# A nanobody against a bacterial YlxR family protein

The surface this nanobody covers on its target, a bacterial YlxR family protein, combines a partly hydrophobic helix, the loop following it, and a neighbouring stretch rich in arginine. All structures and binding effects described here are computed predictions, not measurements.

Target sequence: MLERTCLACGRKTAKRELLRLSRTPEGVFVIDARQKLPGRGAYVCPTRACAELLQRKKGLHHGFRQQVPPEIYQRILDFVQETTMIGDNSAD

Starting binder: DVQLQASGGGSVQAGGSLRLSCVASQNINDGLPMGWYRQVPGSQRERVALIWGSRINYAGSVEGRFTISRDNAKNSIYLQMNNLKPEDSAVYYCRAIDDKSYWGQGTQVTVSS

Here is the predicted structure of the unmutated complex.
């Protein structure tokens, strides 16, 4: 019931299994891992493969229907890498 | 902002056990990555264990000996440390990872030979 689609791979799964990206009312893009920020969100699988694919496909540009600063894509990649241990590439 | 309070450190002989606790000031859920880090004076802080939803990962040096767990009802994560070695002596920190990181104050673990 609370399902969302990964903007990178198109997989539909439970919202809490996905990493949320939020755009603040001021137009700033932030990671919202707690899924508590107000407003519309975009979702991606919290895996290196999907974070890389999101960046290559400019998935957030499409999801938010606007140009999105490249820094948020890099922050997503860094976030996923920081929250997985060395050698955890199962989602690749 | 999330405030984290780590506790449970102490002194123990090699082979012994300790359990660390980290209590968050706000409700946490399975969607928030959290973990334990440790630091020996003069070295960089290193990752020990991470938990994110159903995903659990350990540093190779502690795998099989340490267990991370989460109790959302108590807004807490834990680190059960078994078969402790002198090399495990460090200040242990808990961390919550969102758009920015939140760190607890350290708790000292000392393992004597």
């Amino acid at each position: 019931m609370l399902e969302r689609t990964c903007l990178a791979c198109g997989r539909k799964t439970a919202k809490r299994e996905l990493l949320r990206l939020s755009r603040t009312p001021e137009g700033v893009f932030v990671i919202d891992a707690r899924q508590k920020l107000p407003g519309r969100g975009a979702y991606v699988c919290p895996t290196r493969a999907c974070a890389e694919l999101l960046q290559r496909k400019k998935g957030l540009h499409h999801g938010f229907r606007q140009q999105v600063p490249p820094e948020i894509y890099q922050r997503i990649l860094d976030f996923v890498q920081e929250t997985t241990m060395i050698g955890d590439n199962s989602a690749d | 902002d999330v405030q984290l309070q780590a506790s449970g450190g102490g002194s123990v002989q090699a082979g012994g056990s300790l359990r660390l606790s980290c209590v968050a000031s706000q409700n946490i859920n399975d969607g928030l990555p959290m973990g334990w880090y440790r630091q020996v004076p003069g070295s960089q802080r290193e990752r020990v264990a991470l938990i994110w939803g159903s995903r659990i990962n350990y540093a190779g040096s502690v795998e099989g000996r340490f267990t991370i767990s989460r109790d959302n009802a108590k807004n807490s994560i834990y680190l059960q440390m078994n078969n402790l070695k002198p090399e495990d002596s460090a200040v242990y920190y808990c961390r919550a990872i969102d758009d920015k990181s939140y760190w607890g104050q350290g708790t000292q673990v000392t393992v004597s030979s």

Numbering runs sequentially along each chain, without an antibody scheme. Initially, the binder's Pro33, Trp52 and Ile97 gather around target Phe79 and Thr83, while its Asp30, Asp98 and Asp99 pair with target arginines. Each mutant is compared with the parent, the best design so far, and all substitutions are in the binder.

## Gly31Lys + Pro33Gln + Asn57Leu

These substitutions may render the binder far less potent than the parent. No reliable complex emerges. Pro33 in CDR1 had rested against target Phe79 and Thr83, and Asn57 in CDR2 had hydrogen-bonded to target Asp88. Reversing the polarity of either could hurt, but the blame cannot be assigned.

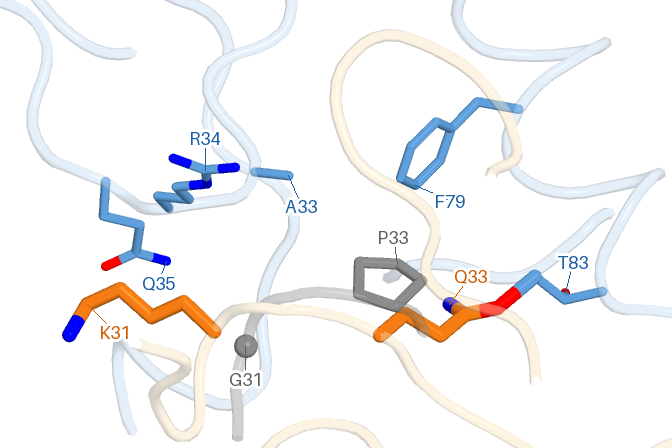
Pro33Gln and Gly31Lys near target Arg34, Phe79 and Thr83, with old side chains gray, new ones orange and target residues blue. Only one of the repeated predictions is pictured each time, with dashes for its possible hydrogen bonds; the text counts only contacts that most of the models share.

## Asn57Gln

Put simply, Asn57Gln is predicted to make the binder stick more tightly. The amide still lies against target Met85, but trades its hydrogen bond to Asp88 for bonds to the backbone of Thr83 and Met85. An extra methylene probably supplies the reach. This mutant becomes the parent.

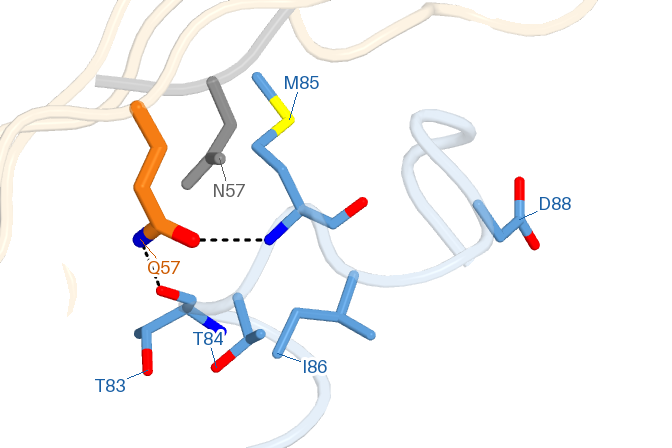
Asn57Gln beside target Thr83, Met85 and Asp88.

## Asn27Thr + Gly31Trp + Trp52Phe

Given these substitutions, predicted binding drops. Thr27 only grazes the target, while Trp31 settles against its Arg16, Arg34 and Gln35. In CDR2, the smaller Phe52 no longer reaches target Leu19, and binder Asp30 loses its salt bridge to target Arg16. These losses may outweigh the new packing.

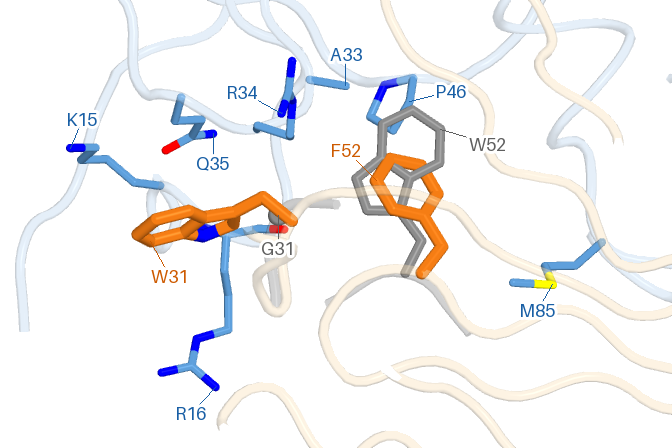
Trp52Phe and Gly31Trp near target Arg16, Arg34 and Pro46.

## Leu50Phe

Leu50Phe may leave the binder much less potent. Leucine at this CDR2 position nestles against target Thr83, Thr84 and Met85, whereas the mutant has no dependable placement. A rigid ring is plausibly too bulky here.

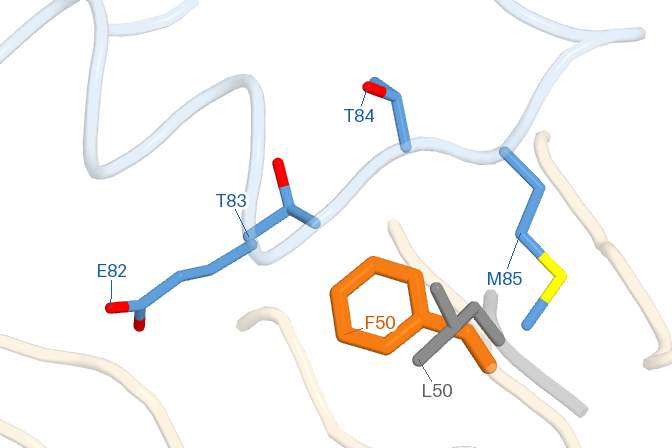
Leu50Phe beside target Thr83, Thr84 and Met85.

## Leu50Tyr

Leu50Tyr is expected to make the binder stick far less tightly. Again the complex cannot be modelled with confidence. Adding a hydroxyl does not rescue the ring, which suggests a limit on size or shape.

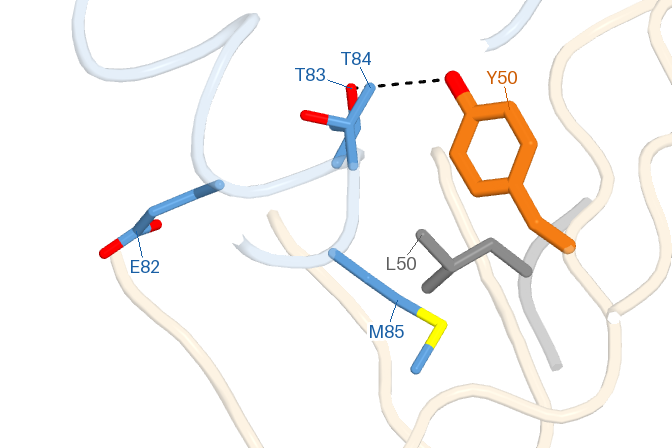
Leu50Tyr beside target Thr83, Thr84 and Met85.

## Asn29Asp + Gly31Gln + Lys100Gly

With these substitutions, computed binding stays about level, so the parent is kept. Gln31 gains a hydrogen bond to the backbone of target Arg16, but position 29 loses its bond to target Arg34, and binder Asp30 its salt bridge. Position 100 in CDR3 makes no lasting contact either way. Gains and losses may cancel.

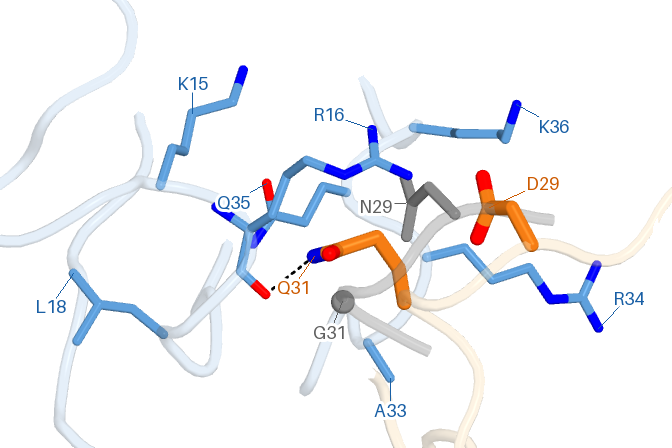
Gly31Gln and Asn29Asp near target Arg16, Arg34 and Lys36.

## Pro33Ile + Leu50Phe + Arg55Tyr

This combination may render the binder far less potent. It replaces residues touching target Phe79, Met85 and Pro46, and yields no trustworthy complex. Leu50Phe alone has the same effect, so we learn little about the other two.

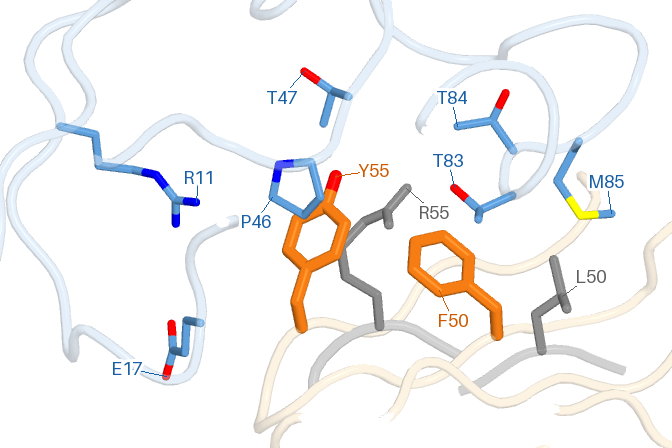
Arg55Tyr and Leu50Phe near target Pro46, Thr83 and Met85.

## Asn29Asp + Leu32Gly + Lys100Gly

These substitutions are predicted to make the binder stick much more tightly, and all three are carried forward. Leu32 in CDR1 had leaned on target Arg34, which glycine merely brushes. Binder Arg55 gains a hydrogen bond to the backbone of target Pro46, but other contacts disappear, so contacts alone do not explain the gain. The other two substitutions were neutral alongside Gly31Gln, pointing tentatively to Gly32, which may let the loop settle more comfortably.

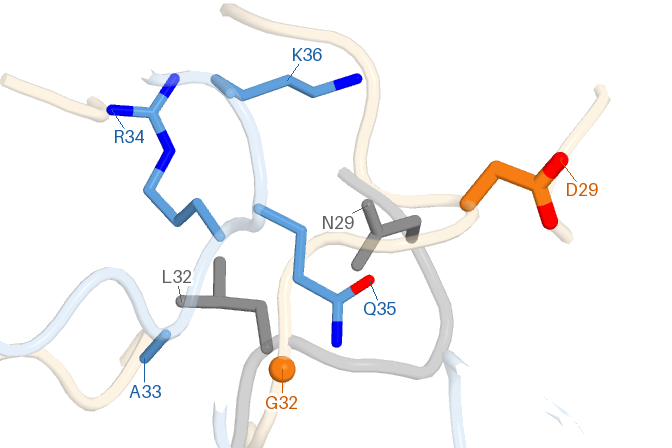
Leu32Gly and Asn29Asp near target Ala33, Arg34 and Lys36.

## Gly32Tyr + Gly53Asn + Arg55Met

Predicted binding falls sharply with this set. Tyr32 hydrogen-bonds to target Arg34 and Asn53 to the backbone of target Arg16. However, Met55 cannot make arginine's hydrogen bonds to target Pro46 and Thr84, and binder Trp52 slips off target Thr83. Replacing two glycines may also strain the loops.

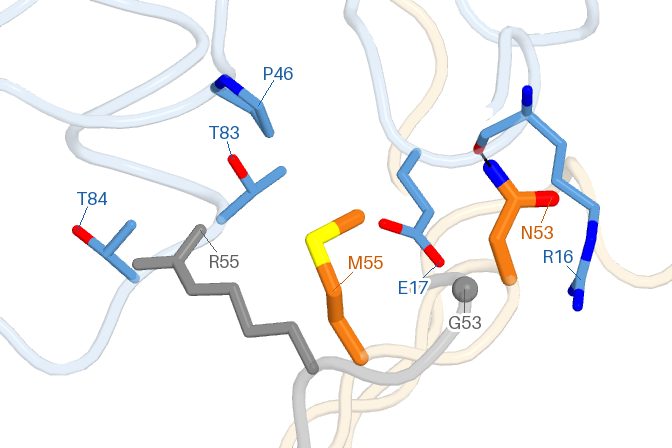
Arg55Met and Gly53Asn near target Arg16, Pro46 and Thr84.

## Gln26Asn + Gly32Asp

This pair may make the binder less potent. Asp32 forms a salt bridge with target Arg34, but the shorter Asn26 loses its hydrogen bond to that residue, and binder Pro33 leaves target Phe79 and Thr83. The charge pair seems to come at the expense of packing.

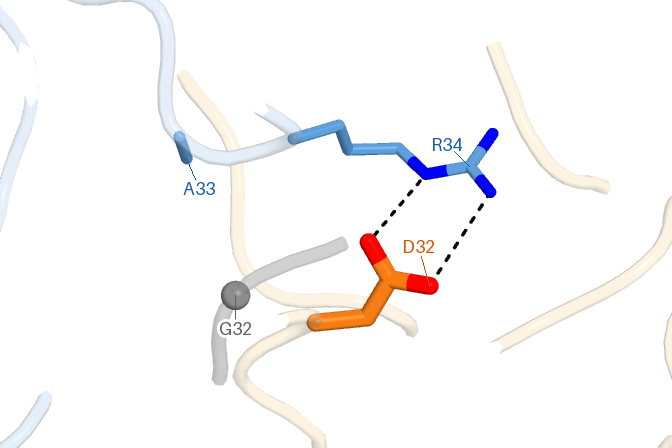
Gly32Asp beside target Ala33 and Arg34.

## Pro33Ala

Pro33Ala is expected to loosen the binder's grip. Alanine still touches target Thr83 but misses Phe79, and new framework contacts with the target's tail do not compensate. Proline's ring probably provides both hydrophobic surface and a fixed loop shape.

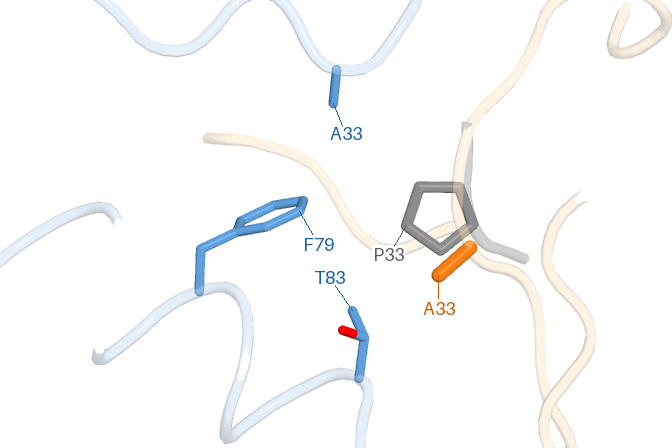
Pro33Ala near target Ala33, Phe79 and Thr83.

## Asp30Val + Tyr58Ser

Given this pair, computed binding rises, and the mutant becomes the parent. Asp30 had only skimmed the target and Val30 stays clear of it, while position 58 remains at the edge of target Met85. The benefit may be indirect, since the backbones of binder Asp29 and Pro33 now hydrogen-bond to target Arg34.

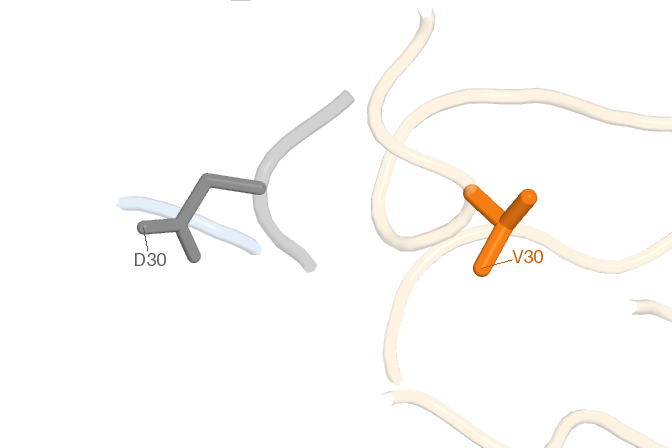
Asp30Val, with the old binder laid onto the new pose and no target residue close enough to draw.

## Ile97Phe

Ile97Phe may leave the binder about as potent as the parent, and is not retained. This CDR3 position keeps its contacts with target Phe79 and Thr83 and adds Glu82. Yet binder Pro33 loses its hold on that helix, and Asp98 its salt bridge, so the ring appears to trade one interaction for another.

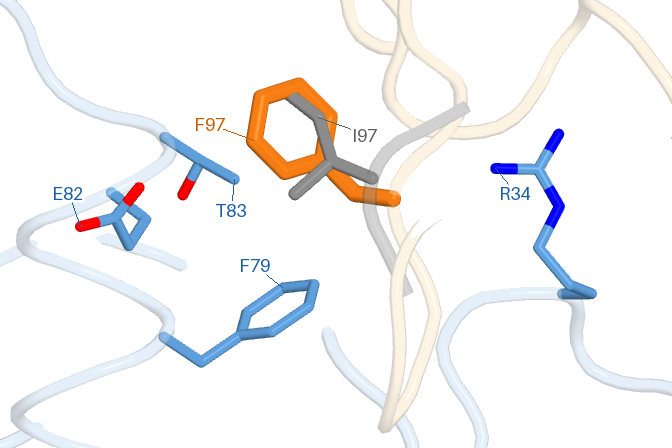
Ile97Phe among target Arg34, Phe79, Glu82 and Thr83.

## Asp29Tyr + Gly32Leu + Asp98Ser

These substitutions are predicted to make the binder stick far less tightly. Tyr29 and Leu32 both lie against target Arg34, but its hydrogen bonds to the CDR1 backbone vanish, and Ser98 reduces a salt bridge to a neutral hydrogen bond. Extra bulk seems a poor replacement for those polar partners.

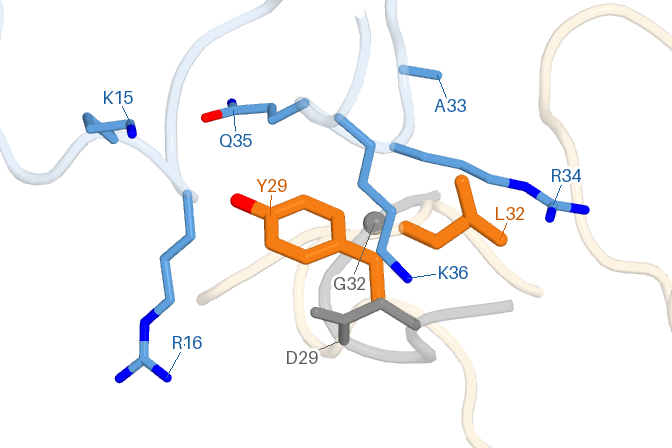
Asp29Tyr and Gly32Leu near target Ala33, Arg34 and Gln35.

## Gly32Glu + Gly53Lys + Arg55Ser

Modelled binding drops steeply with this trio. Glu32 pairs with target Arg34 and Lys53 reaches Arg16 and Glu17, while Ser55 loses touch with target Pro46. The binder shifts, and its CDR1 backbone again releases target Arg34, possibly because the new side chains crowd the loops.

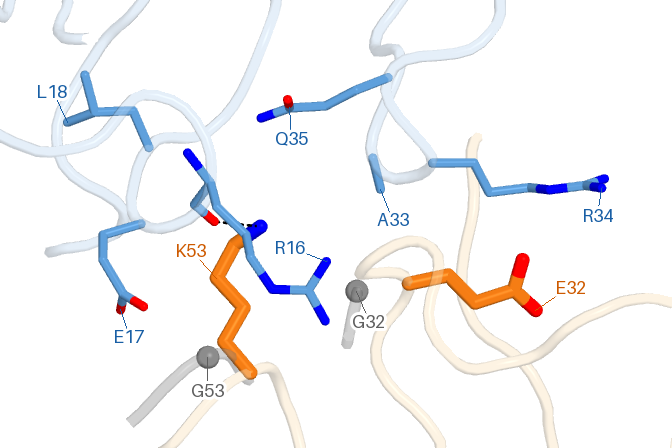
Gly53Lys and Gly32Glu near target Arg16, Glu17 and Arg34.

## Gly53Trp + Ser58Asp

These substitutions may render the binder less potent. Asp58 stays peripheral. Trp53 lies along target Arg16 and bonds to its backbone, but binder Trp52 loses its own bond there, and Pro33 parts from target Phe79. The added ring may displace better contacts.

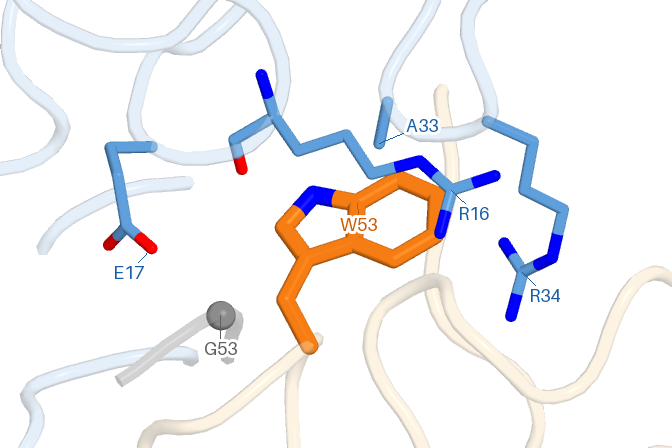
Gly53Trp near target Arg16 and Glu17.

## Asp99Glu

With Asp99Glu, the binder is expected to stick much as before, so the parent stands. Either acid bridges to target Arg75. Glutamate also touches target Ile31, while binder Asp98 loses its salt bridge to target Arg34. Extra length appears to bring no net benefit.

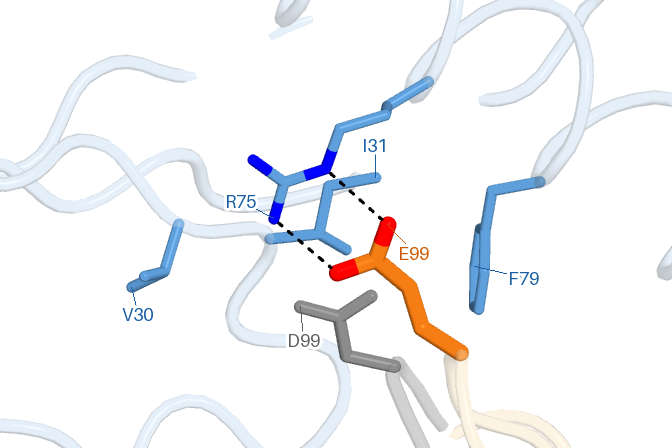
Asp99Glu near target Ile31 and Arg75.

## Gly31Ile + Trp52Val + Asp98Glu

Predicted binding declines greatly with these substitutions. Ile31 makes no lasting contact, and Glu98 preserves the salt bridge to target Arg34. The likeliest cause is Val52, which gives up tryptophan's contacts with target Leu19 and Phe79 and its hydrogen bond to the Arg16 backbone.

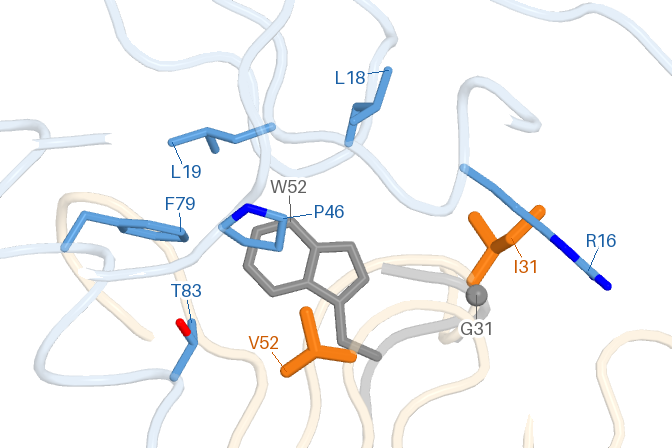
Trp52Val and Gly31Ile near target Arg16, Leu19 and Phe79.

## The resulting design

The best design carries Asn29Asp + Asp30Val + Leu32Gly + Asn57Gln + Tyr58Ser + Lys100Gly. It is predicted to bind far better than the starting nanobody, with a confidently modelled interface.

Final binder: DVQLQASGGGSVQAGGSLRLSCVASQNIDVGGPMGWYRQVPGSQRERVALIWGSRIQSAGSVEGRFTISRDNAKNSIYLQMNNLKPEDSAVYYCRAIDDGSYWGQGTQVTVSS

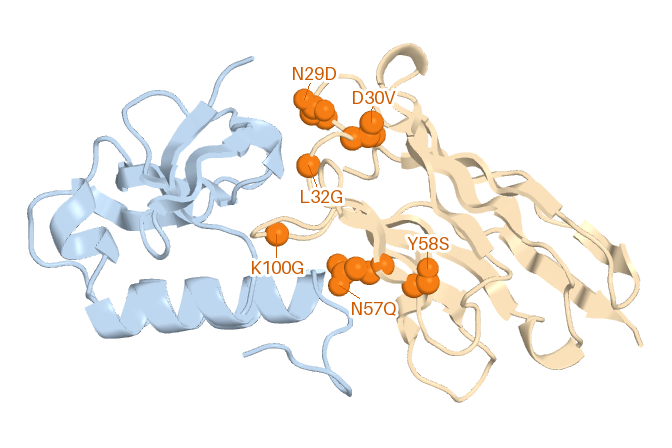
The final complex, with the target pale blue, the binder pale orange and side chains that differ from the start as orange spheres.

## What this target wants

The predictions favor a closely fitted hydrophobic core, with binder Pro33, Trp52 and Ile97 around target Phe79 and Thr83, and Leu50 against target Met85. Around it, binder Arg47 and Gln57 hydrogen-bond to the target backbone, Arg95 pairs with target Glu82, and acids at 98 and 99 meet target Arg34 and Arg75. The CDR1 backbone also holds target Arg34.

Aromatic rings at binder position 50 and alanine at 33 are disfavored. Shrinking Trp52, replacing Arg55, or adding side chains at Gly32 and Gly53 also looks unwise, though these were tested only in combinations. Against this target, a new contact often comes with the loss of an existing one.